A nanobody against the TRAM domain of RimO

The target is the TRAM domain of RimO, the ribosomal protein uS12 methylthiotransferase of Pseudomonas entomophila.

Target sequence: QQRIGKEIEVLIDEVEEQGSVGRSFFDAPEIDGSVFIDGDHGFKPGDKVRCRIVDADEYDMWAEPI

Starting nanobody: EVQVVESGGGLVQPGGSLRLSCAASGFSSSDILRNIGWYRQAPGNQHERVAIIYRSGIAFYPDSVKGRFTISRDNAKNTGYLQMNSLKSEDTAVYYCATSIKFSDRTIQDYWGQGTQVTVSS

Modelled complex:
Amino acid sequence: QQRIGKEIEVLIDEVEEQGSVGRSFFDAPEIDGSVFIDGDHGFKPGDKVRCRIVDADEYDMWAEPI
Amino acid sequence: EVQVVESGGGLVQPGGSLRLSCAASGFSSSDILRNIGWYRQAPGNQHERVAIIYRSGIAFYPDSVKGRFTISRDNAKNTGYLQMNSLKSEDTAVYYCATSIKFSDRTIQDYWGQGTQVTVSS
């Protein structure tokens, strides 16, 4: 999909041991949904993290910190 | 039952190369193998991720291996590969393959292999 490979900034909403959940806050996609980041990266809620979109489906996006 | 099996480890001299394989099985063709990652652990250390590749083909590496290691995947075979070149003694570790699979009920589970030893020594 066109979104895969693009860089976005993610506002972290929740942090769990297996990953974090956030949302895009720049002029980024169009999809009502969460951005998931796998793994523990030491984030805290409220952090703004530069990421690359690595996967997407109908509802969700996954991103990796860069 | 999902299985993840590593192979290709061994003893190699500094400057040498090895290619590791990671075969994932025990899930249906409708399930999605989201990512394949390689992790290593030397005695007394915590796990270090040395490569990850997503089904899109996008890959990430830490600086310690960037330029020397290359991850790839064959989606038709549900198999990932780690090409390790210019090996150094500090690359000595047990290498684990880890996968993330999305099932048709939308649950996501992580699966780890048993590990394969890589030893870089004169």
């Amino acid at each position: 999909q066109q979104r895969i490979g693009k860089e976005i900034e993610v506002l972290i909403d929740e942090v769990e041991e297996q990953g974090s959940v956030g949302r895009s806050f720049f002029d980024a996609p169009e999809i009502d949904g969460s951005v998931f980041i796998d793994g523990d990266h030491g984030f805290k809620p409220g952090d703004k993290v530069r990421c690359r979109i690595v996967d997407a489906d109908e509802y969700d996006m996954w991103a990796e910190p860069i | 039952e999902v299985q993840v099996v590593e192979s290709g480890g061994g003893l190699v001299q500094p400057g040498g190369s090895l290619r590791l394989s990671c075969a994932a099985s025990g899930f249906s063709s409708s399930d999605i193998l989201r990512n394949i990652g390689w992790y290593r652990q030397a005695p007394g250390n915590q796990h270090e991720r040395v490569a990850i590749i997503y089904r899109s083909g996008i890959a990430f590496y830490p600086d310690s291996v960037k330029g020397r290691f290359t991850i790839s995947r064959d989606n038709a075979k549900n198999t990932g590969y780690l090409q390790m070149n210019s090996l150094k003694s500090e690359d000595t570790a047990v290498y684990y393959c880890a996968t993330s699979i999305k099932f048709s009920d939308r649950t996501i589970q992580d699966y780890w292999g048993q590990g394969t030893q890589v030893t870089v020594s004169s």

The site consists of strands and adjoining loops, where the acidic Asp38, Asp55, Asp57, Asp60 and Glu64 lie among Phe36, Val54, Tyr59 and Trp62. Numbering is sequential along each chain, not by an antibody scheme. All structures and outcomes here come from computational prediction, and none from experiment. Each trial is compared with the reference, the best design so far.

In the first trial, phenylalanine in place of Arg34 in CDR1 is predicted to weaken binding. The arginine forms a salt bridge with target Asp38 and lies against target Trp62. A phenyl ring could pack but cannot pair with an acid, which may explain the loss, although the variant has no reliable pose to inspect.

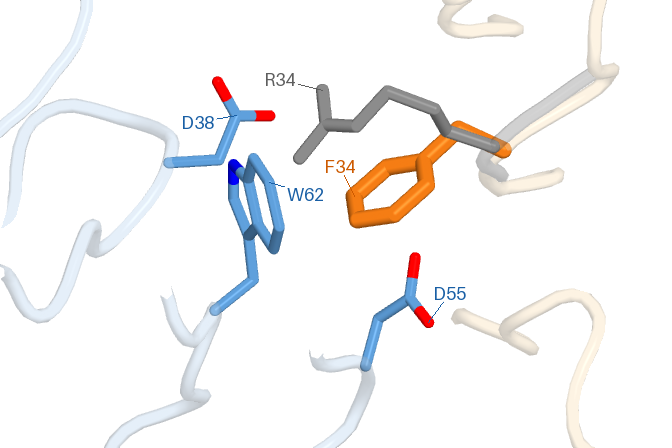
Phenylalanine (orange) in place of Arg34 (gray), with target Asp38, Asp55 and Trp62 (blue). Dashes in these pictures mark polar contacts in a single prediction; the text follows the consensus of the predictions, so the two can differ.

Asparagine in place of Tyr54 in CDR2 is predicted to be strongly deleterious. The tyrosine rests on target Val54 and Glu64 and hydrogen bonds to the latter. The variant cannot be placed confidently, but asparagine is probably too short to do the same.

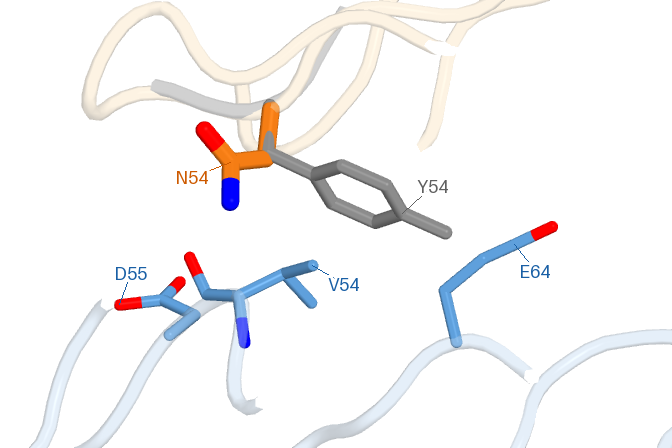
Asparagine in place of Tyr54, overlaid on the earlier pose, with target Val54, Asp55 and Glu64.

With phenylalanine in place of Tyr54, predicted binding is again greatly reduced and the pose is uncertain. The ring remains and only the hydroxyl is removed, which suggests that the hydrogen bond to target Glu64 matters.

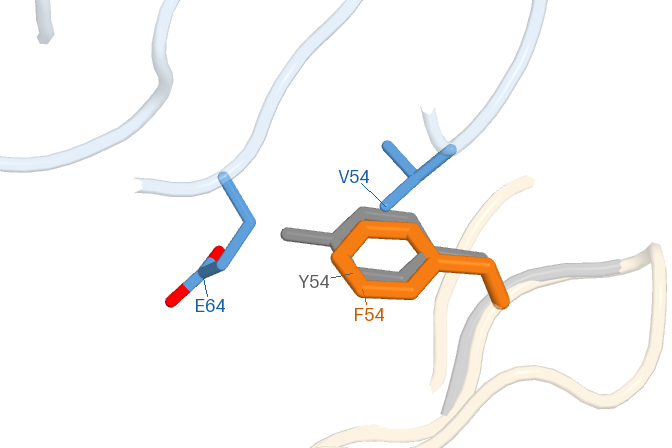
Phenylalanine in place of Tyr54, overlaid on the earlier pose, with target Val54 and Glu64.

Phenylalanine in place of Ser100 in CDR3 is predicted to strengthen binding, and the mutation is kept. The serine has no stable contact, and the ring only grazes target Gln18 and Asp38, but the nanobody shifts. Its Arg34 trades target Asp38 for Asp55, while framework Tyr39 and Arg49 take up Asp38 by a hydrogen bond and a salt bridge, respectively. Binder Asn35 loses its bond to that acid, and binder Arg55 its packing on target Asp55. The benefit may come from this rearranged polar network more than from the ring's own contacts.

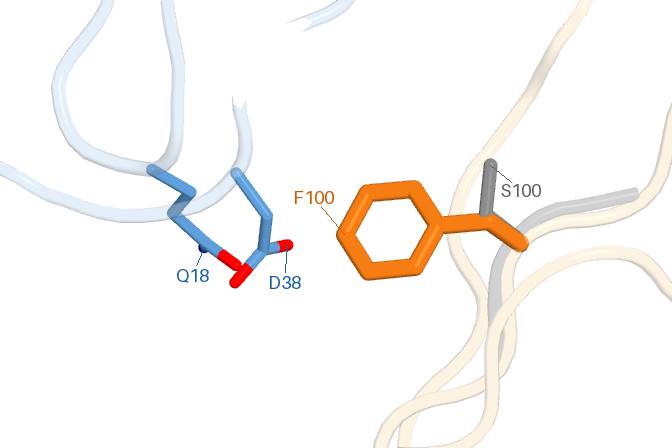
Phenylalanine in place of Ser100, with the old binder overlaid on the new pose beside target Gln18 and Asp38.

Glycine in place of Arg34, together with tryptophan in place of Asn35, is predicted to weaken binding greatly. In the reference, Arg34 now pairs with target Asp55 and Asp57, bonds to the backbone of Ala56 and lies on Trp62, while binder Asn35 only brushes target Asp38 and Trp62. No dependable pose emerges, and either lost charge or added bulk could be responsible.

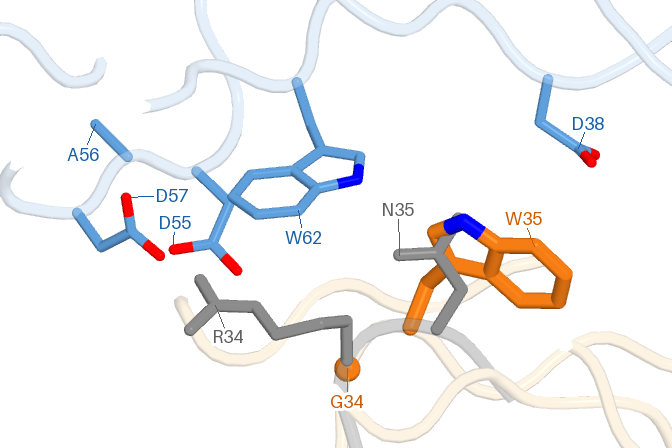
Glycine and tryptophan in place of Arg34 and Asn35, with target Asp38, Asp55, Ala56, Asp57 and Trp62.

Valine in place of Ile108 in CDR3 is predicted to be beneficial and joins Phe100 in the reference. Isoleucine contacts target Phe36 and Trp62, whereas valine reaches only Phe36, and binder Phe100 now settles against both rings. Trimming one side chain appears to make room for another.

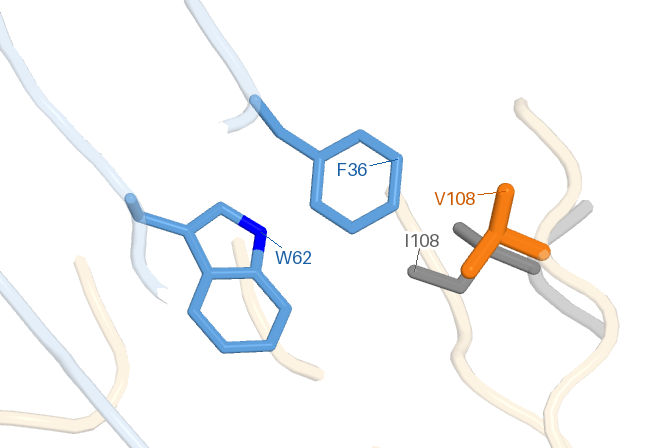
Valine in place of Ile108, with target Phe36 and Trp62.

With tryptophan in place of Arg34 and serine in place of Tyr54, predicted binding is sharply reduced. The side chain that pairs with target Asp55 and Asp57 is gone, as is the tyrosine that now spans target Val54, Asp55, Trp62 and Glu64. The pose is unresolved, and the two effects cannot be separated.

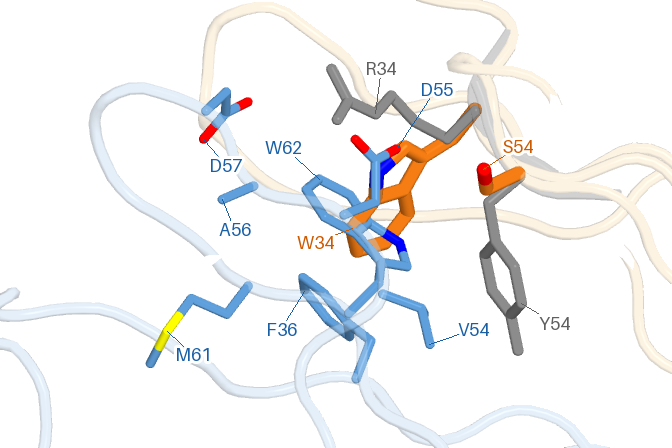
Tryptophan and serine in place of Arg34 and Tyr54, overlaid on the earlier pose, with target residues including Val54, Asp55, Asp57 and Trp62.

Glutamine in place of Arg34 is predicted to be strongly deleterious. It still lies on target Trp62 and hydrogen bonds to Asp55, but cannot form the salt bridges to Asp55 and Asp57. Binder Arg55 and Ser56 gain polar contacts with target Asp55, while binder Tyr54 loses its packing there. Since a polar, well-packed substitute falls short, the positive charge is probably what this acidic patch favors.

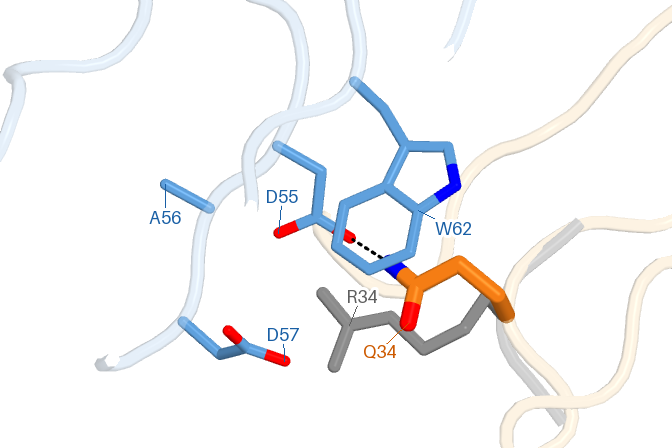
Glutamine in place of Arg34, with target Asp55, Ala56, Asp57 and Trp62.

Serine in place of Phe60 in CDR2, combined with valine in place of Phe100, is predicted to be neutral, and the reference stands. Phe60 covers target Val54 and Glu64, and Phe100 covers target Phe36 and Trp62. Their replacements merely skim Glu64 and Trp62, respectively. The contacts do not explain why so much packing can be given up, and opposing effects remain possible.

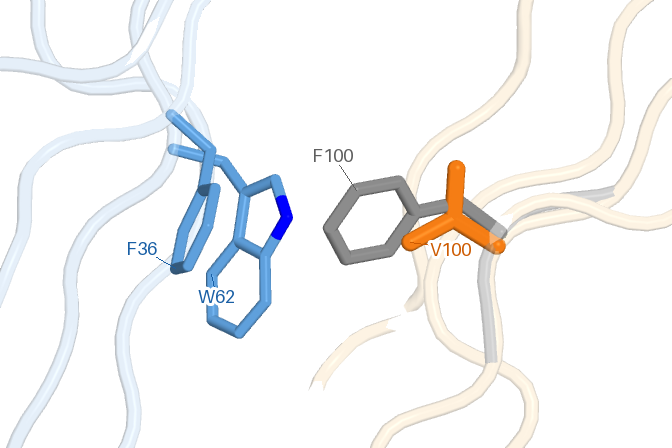
Valine in place of Phe100, with target Phe36 and Trp62.

Leucine in place of Ile101 in CDR3 leaves predicted binding essentially unchanged and is not kept. Neither of these similar side chains makes lasting contact with the target.

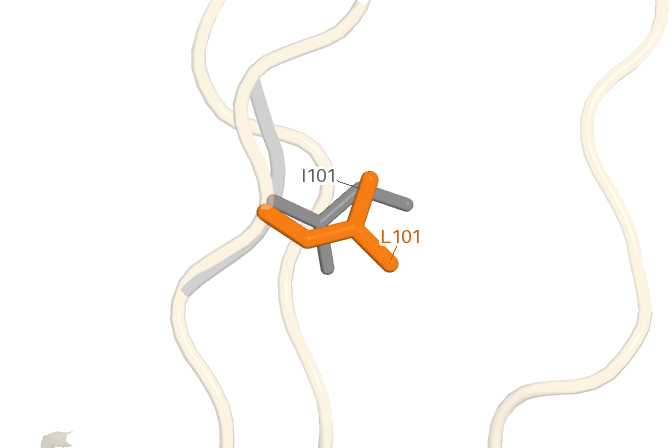
Leucine in place of Ile101, with no target residue near enough to draw.

Glutamate in place of Gln109 in CDR3 is also predicted to be neutral and is set aside. Neither residue engages the target steadily, so the added charge is presumably too far from the acidic site to be repelled.

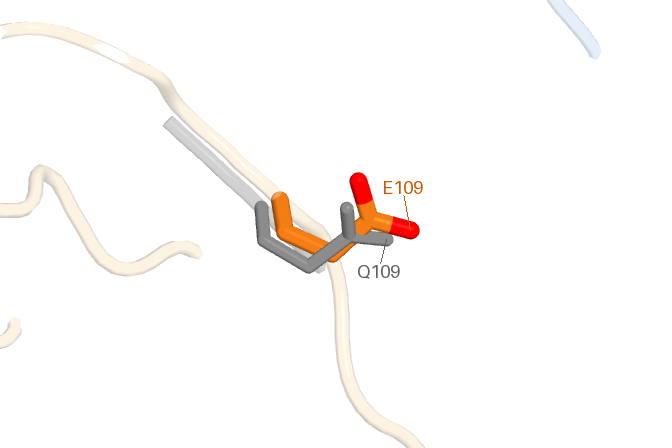
Glutamate in place of Gln109, with no target residue close enough to show.

Glycine in place of Arg106 in CDR3 is predicted to weaken binding substantially. The arginine leans on target Tyr59, a contact glycine cannot supply. Binder Tyr39, Arg49 and Ile52 also lose hold of target Asp38, and new contacts from binder Asn35, Arg55 and Ser56 apparently do not compensate. Lost packing and a more flexible loop may both contribute.

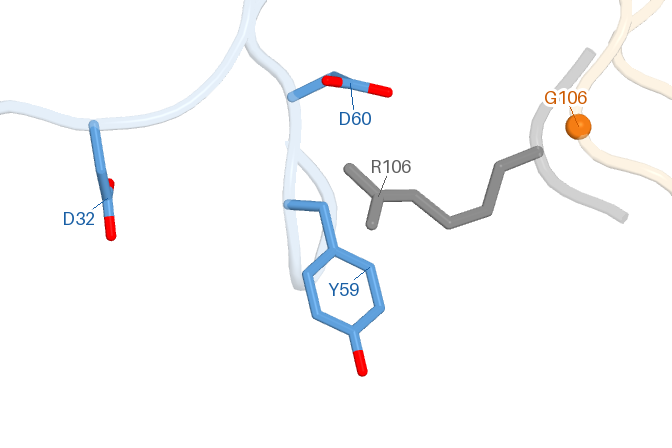
Glycine in place of Arg106, with target Asp32, Tyr59 and Asp60.

With serine in place of Phe100, a return to the starting residue, predicted binding is greatly reduced. The position no longer packs against target Phe36 and Trp62, and the nanobody shifts. Its Arg34 leaves target Asp55 and Asp57 for Asp38, and its Asn35 replaces Tyr39 in bonding to that acid. This supports the inference that position 100 helps set the pose. Since valine is tolerated alongside Ser60, hydrophobic character may matter more than the ring itself.

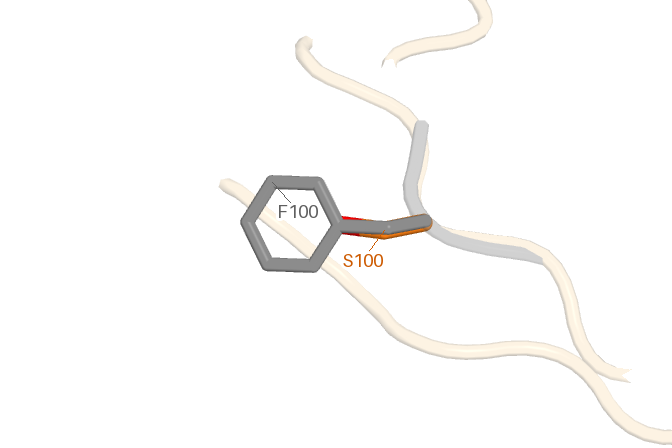
Serine in place of Phe100, with the old binder overlaid on the new pose and no target residue near enough to draw.

Tyrosine in place of Asn35 in CDR1 is predicted to be strongly deleterious. Where asparagine hardly reaches target Asp38 and Trp62, tyrosine packs against both and hydrogen bonds to Asp38, and binder Lys102 also gains contact with Trp62. Binder Tyr54 and Ser56, however, lose their packing on target Asp55. The larger residue may displace CDR2, but the contacts do not clearly account for so large a loss.

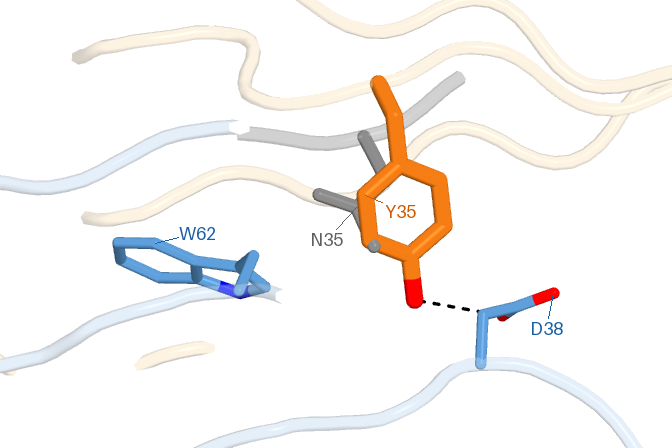
Tyrosine in place of Asn35, with target Asp38 and Trp62.

Serine in place of Phe100, with glycine in place of Arg106, is predicted to weaken binding greatly, as each does alone. CDR3 gives up side chains that rest on target Phe36, Trp62 and Tyr59, and the variant has no trustworthy pose.

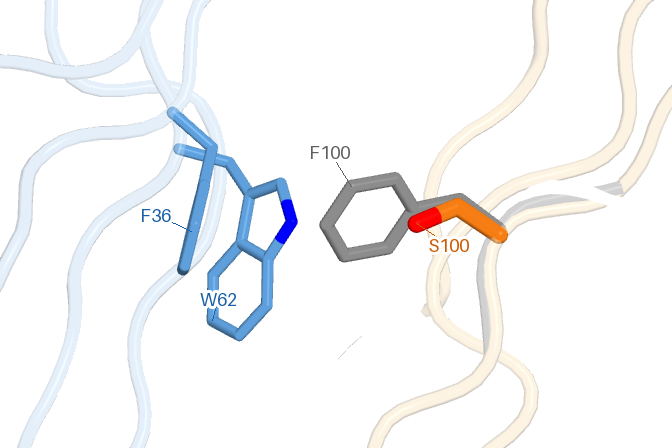
Serine in place of Phe100, overlaid on the earlier pose, with target Phe36 and Trp62.

With leucine in place of Arg34 and isoleucine in place of Tyr54, predicted binding is severely reduced. The pose is uncertain, but aliphatic side chains can supply neither the salt bridges to target Asp55 and Asp57 nor the hydrogen bond to Glu64. Hydrophobic bulk alone seems insufficient here.

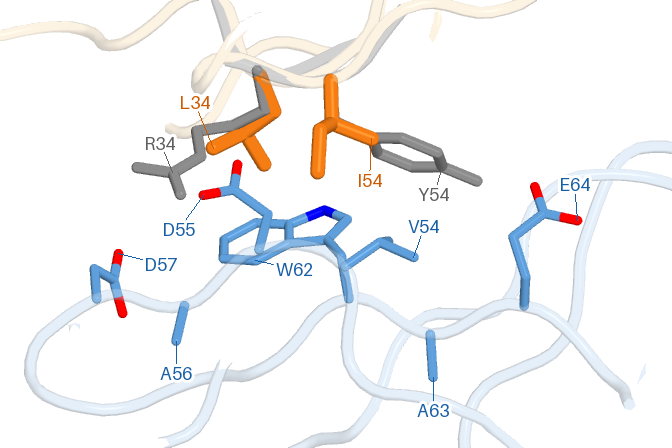
Leucine and isoleucine in place of Arg34 and Tyr54, overlaid on the earlier pose, with target residues including Asp55, Asp57, Trp62 and Glu64.

With leucine in place of Arg55 and valine in place of Phe60, both in CDR2, predicted binding is improved, and the pair is kept. Arg55 has a backbone hydrogen bond with target Asp55, which leucine only brushes. Valine retains the contact with target Glu64 but not with Val54. These thinner contacts do not explain the gain, and neither mutation can be credited alone.

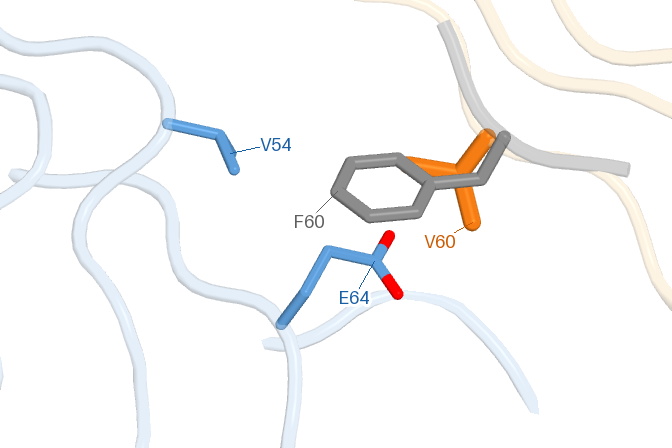
Valine in place of Phe60, with target Val54 and Glu64.

The best design overall carries Leu55, Val60, Phe100 and Val108. It is predicted to bind far better than the starting nanobody, with a confidently modelled interface.

Final sequence: EVQVVESGGGLVQPGGSLRLSCAASGFSSSDILRNIGWYRQAPGNQHERVAIIYLSGIAVYPDSVKGRFTISRDNAKNTGYLQMNSLKSEDTAVYYCATFIKFSDRTVQDYWGQGTQVTVSS

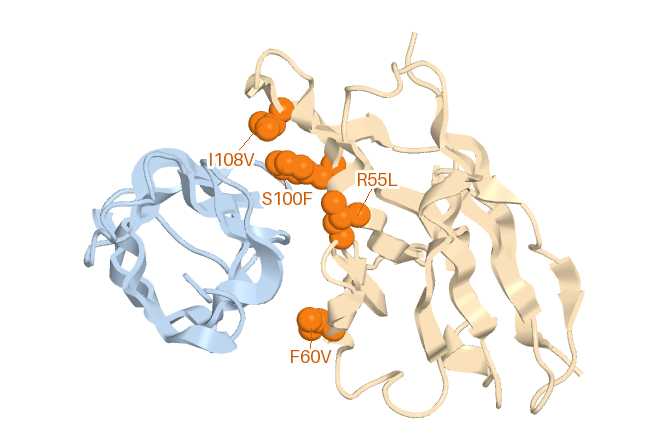
The final complex, with the target pale blue, the binder pale orange and side chains that differ from the start as orange spheres.

The predictions favor a binder that meets this target's acids with positive charges and hydrogen bond donors. Binder Arg34 pairs with target Asp55 and Asp57, binder Lys102 with Asp57 and Asp60, and binder Arg49 with Asp38 and Glu64. Binder Tyr39 bonds to target Asp38, and binder Tyr54 offers both a ring for packing and a hydroxyl for target Glu64. Of these binder residues, only Arg34 and Tyr54 are tested by mutation, and every variant lacking either fares worse.

Against target Phe36 and Trp62, the predictions favor a hydrophobic residue at binder position 100 and the compact valine at 108, with binder Arg106 resting on target Tyr59. Leucine and valine are favored as a pair at binder positions 55 and 60, while the mutations tried at 101 and 109 make little difference. The changes to avoid in the binder are an uncharged residue at 34, loss of the tyrosine or just its hydroxyl at 54, a large aromatic residue at 35, serine at 100 and glycine at 106.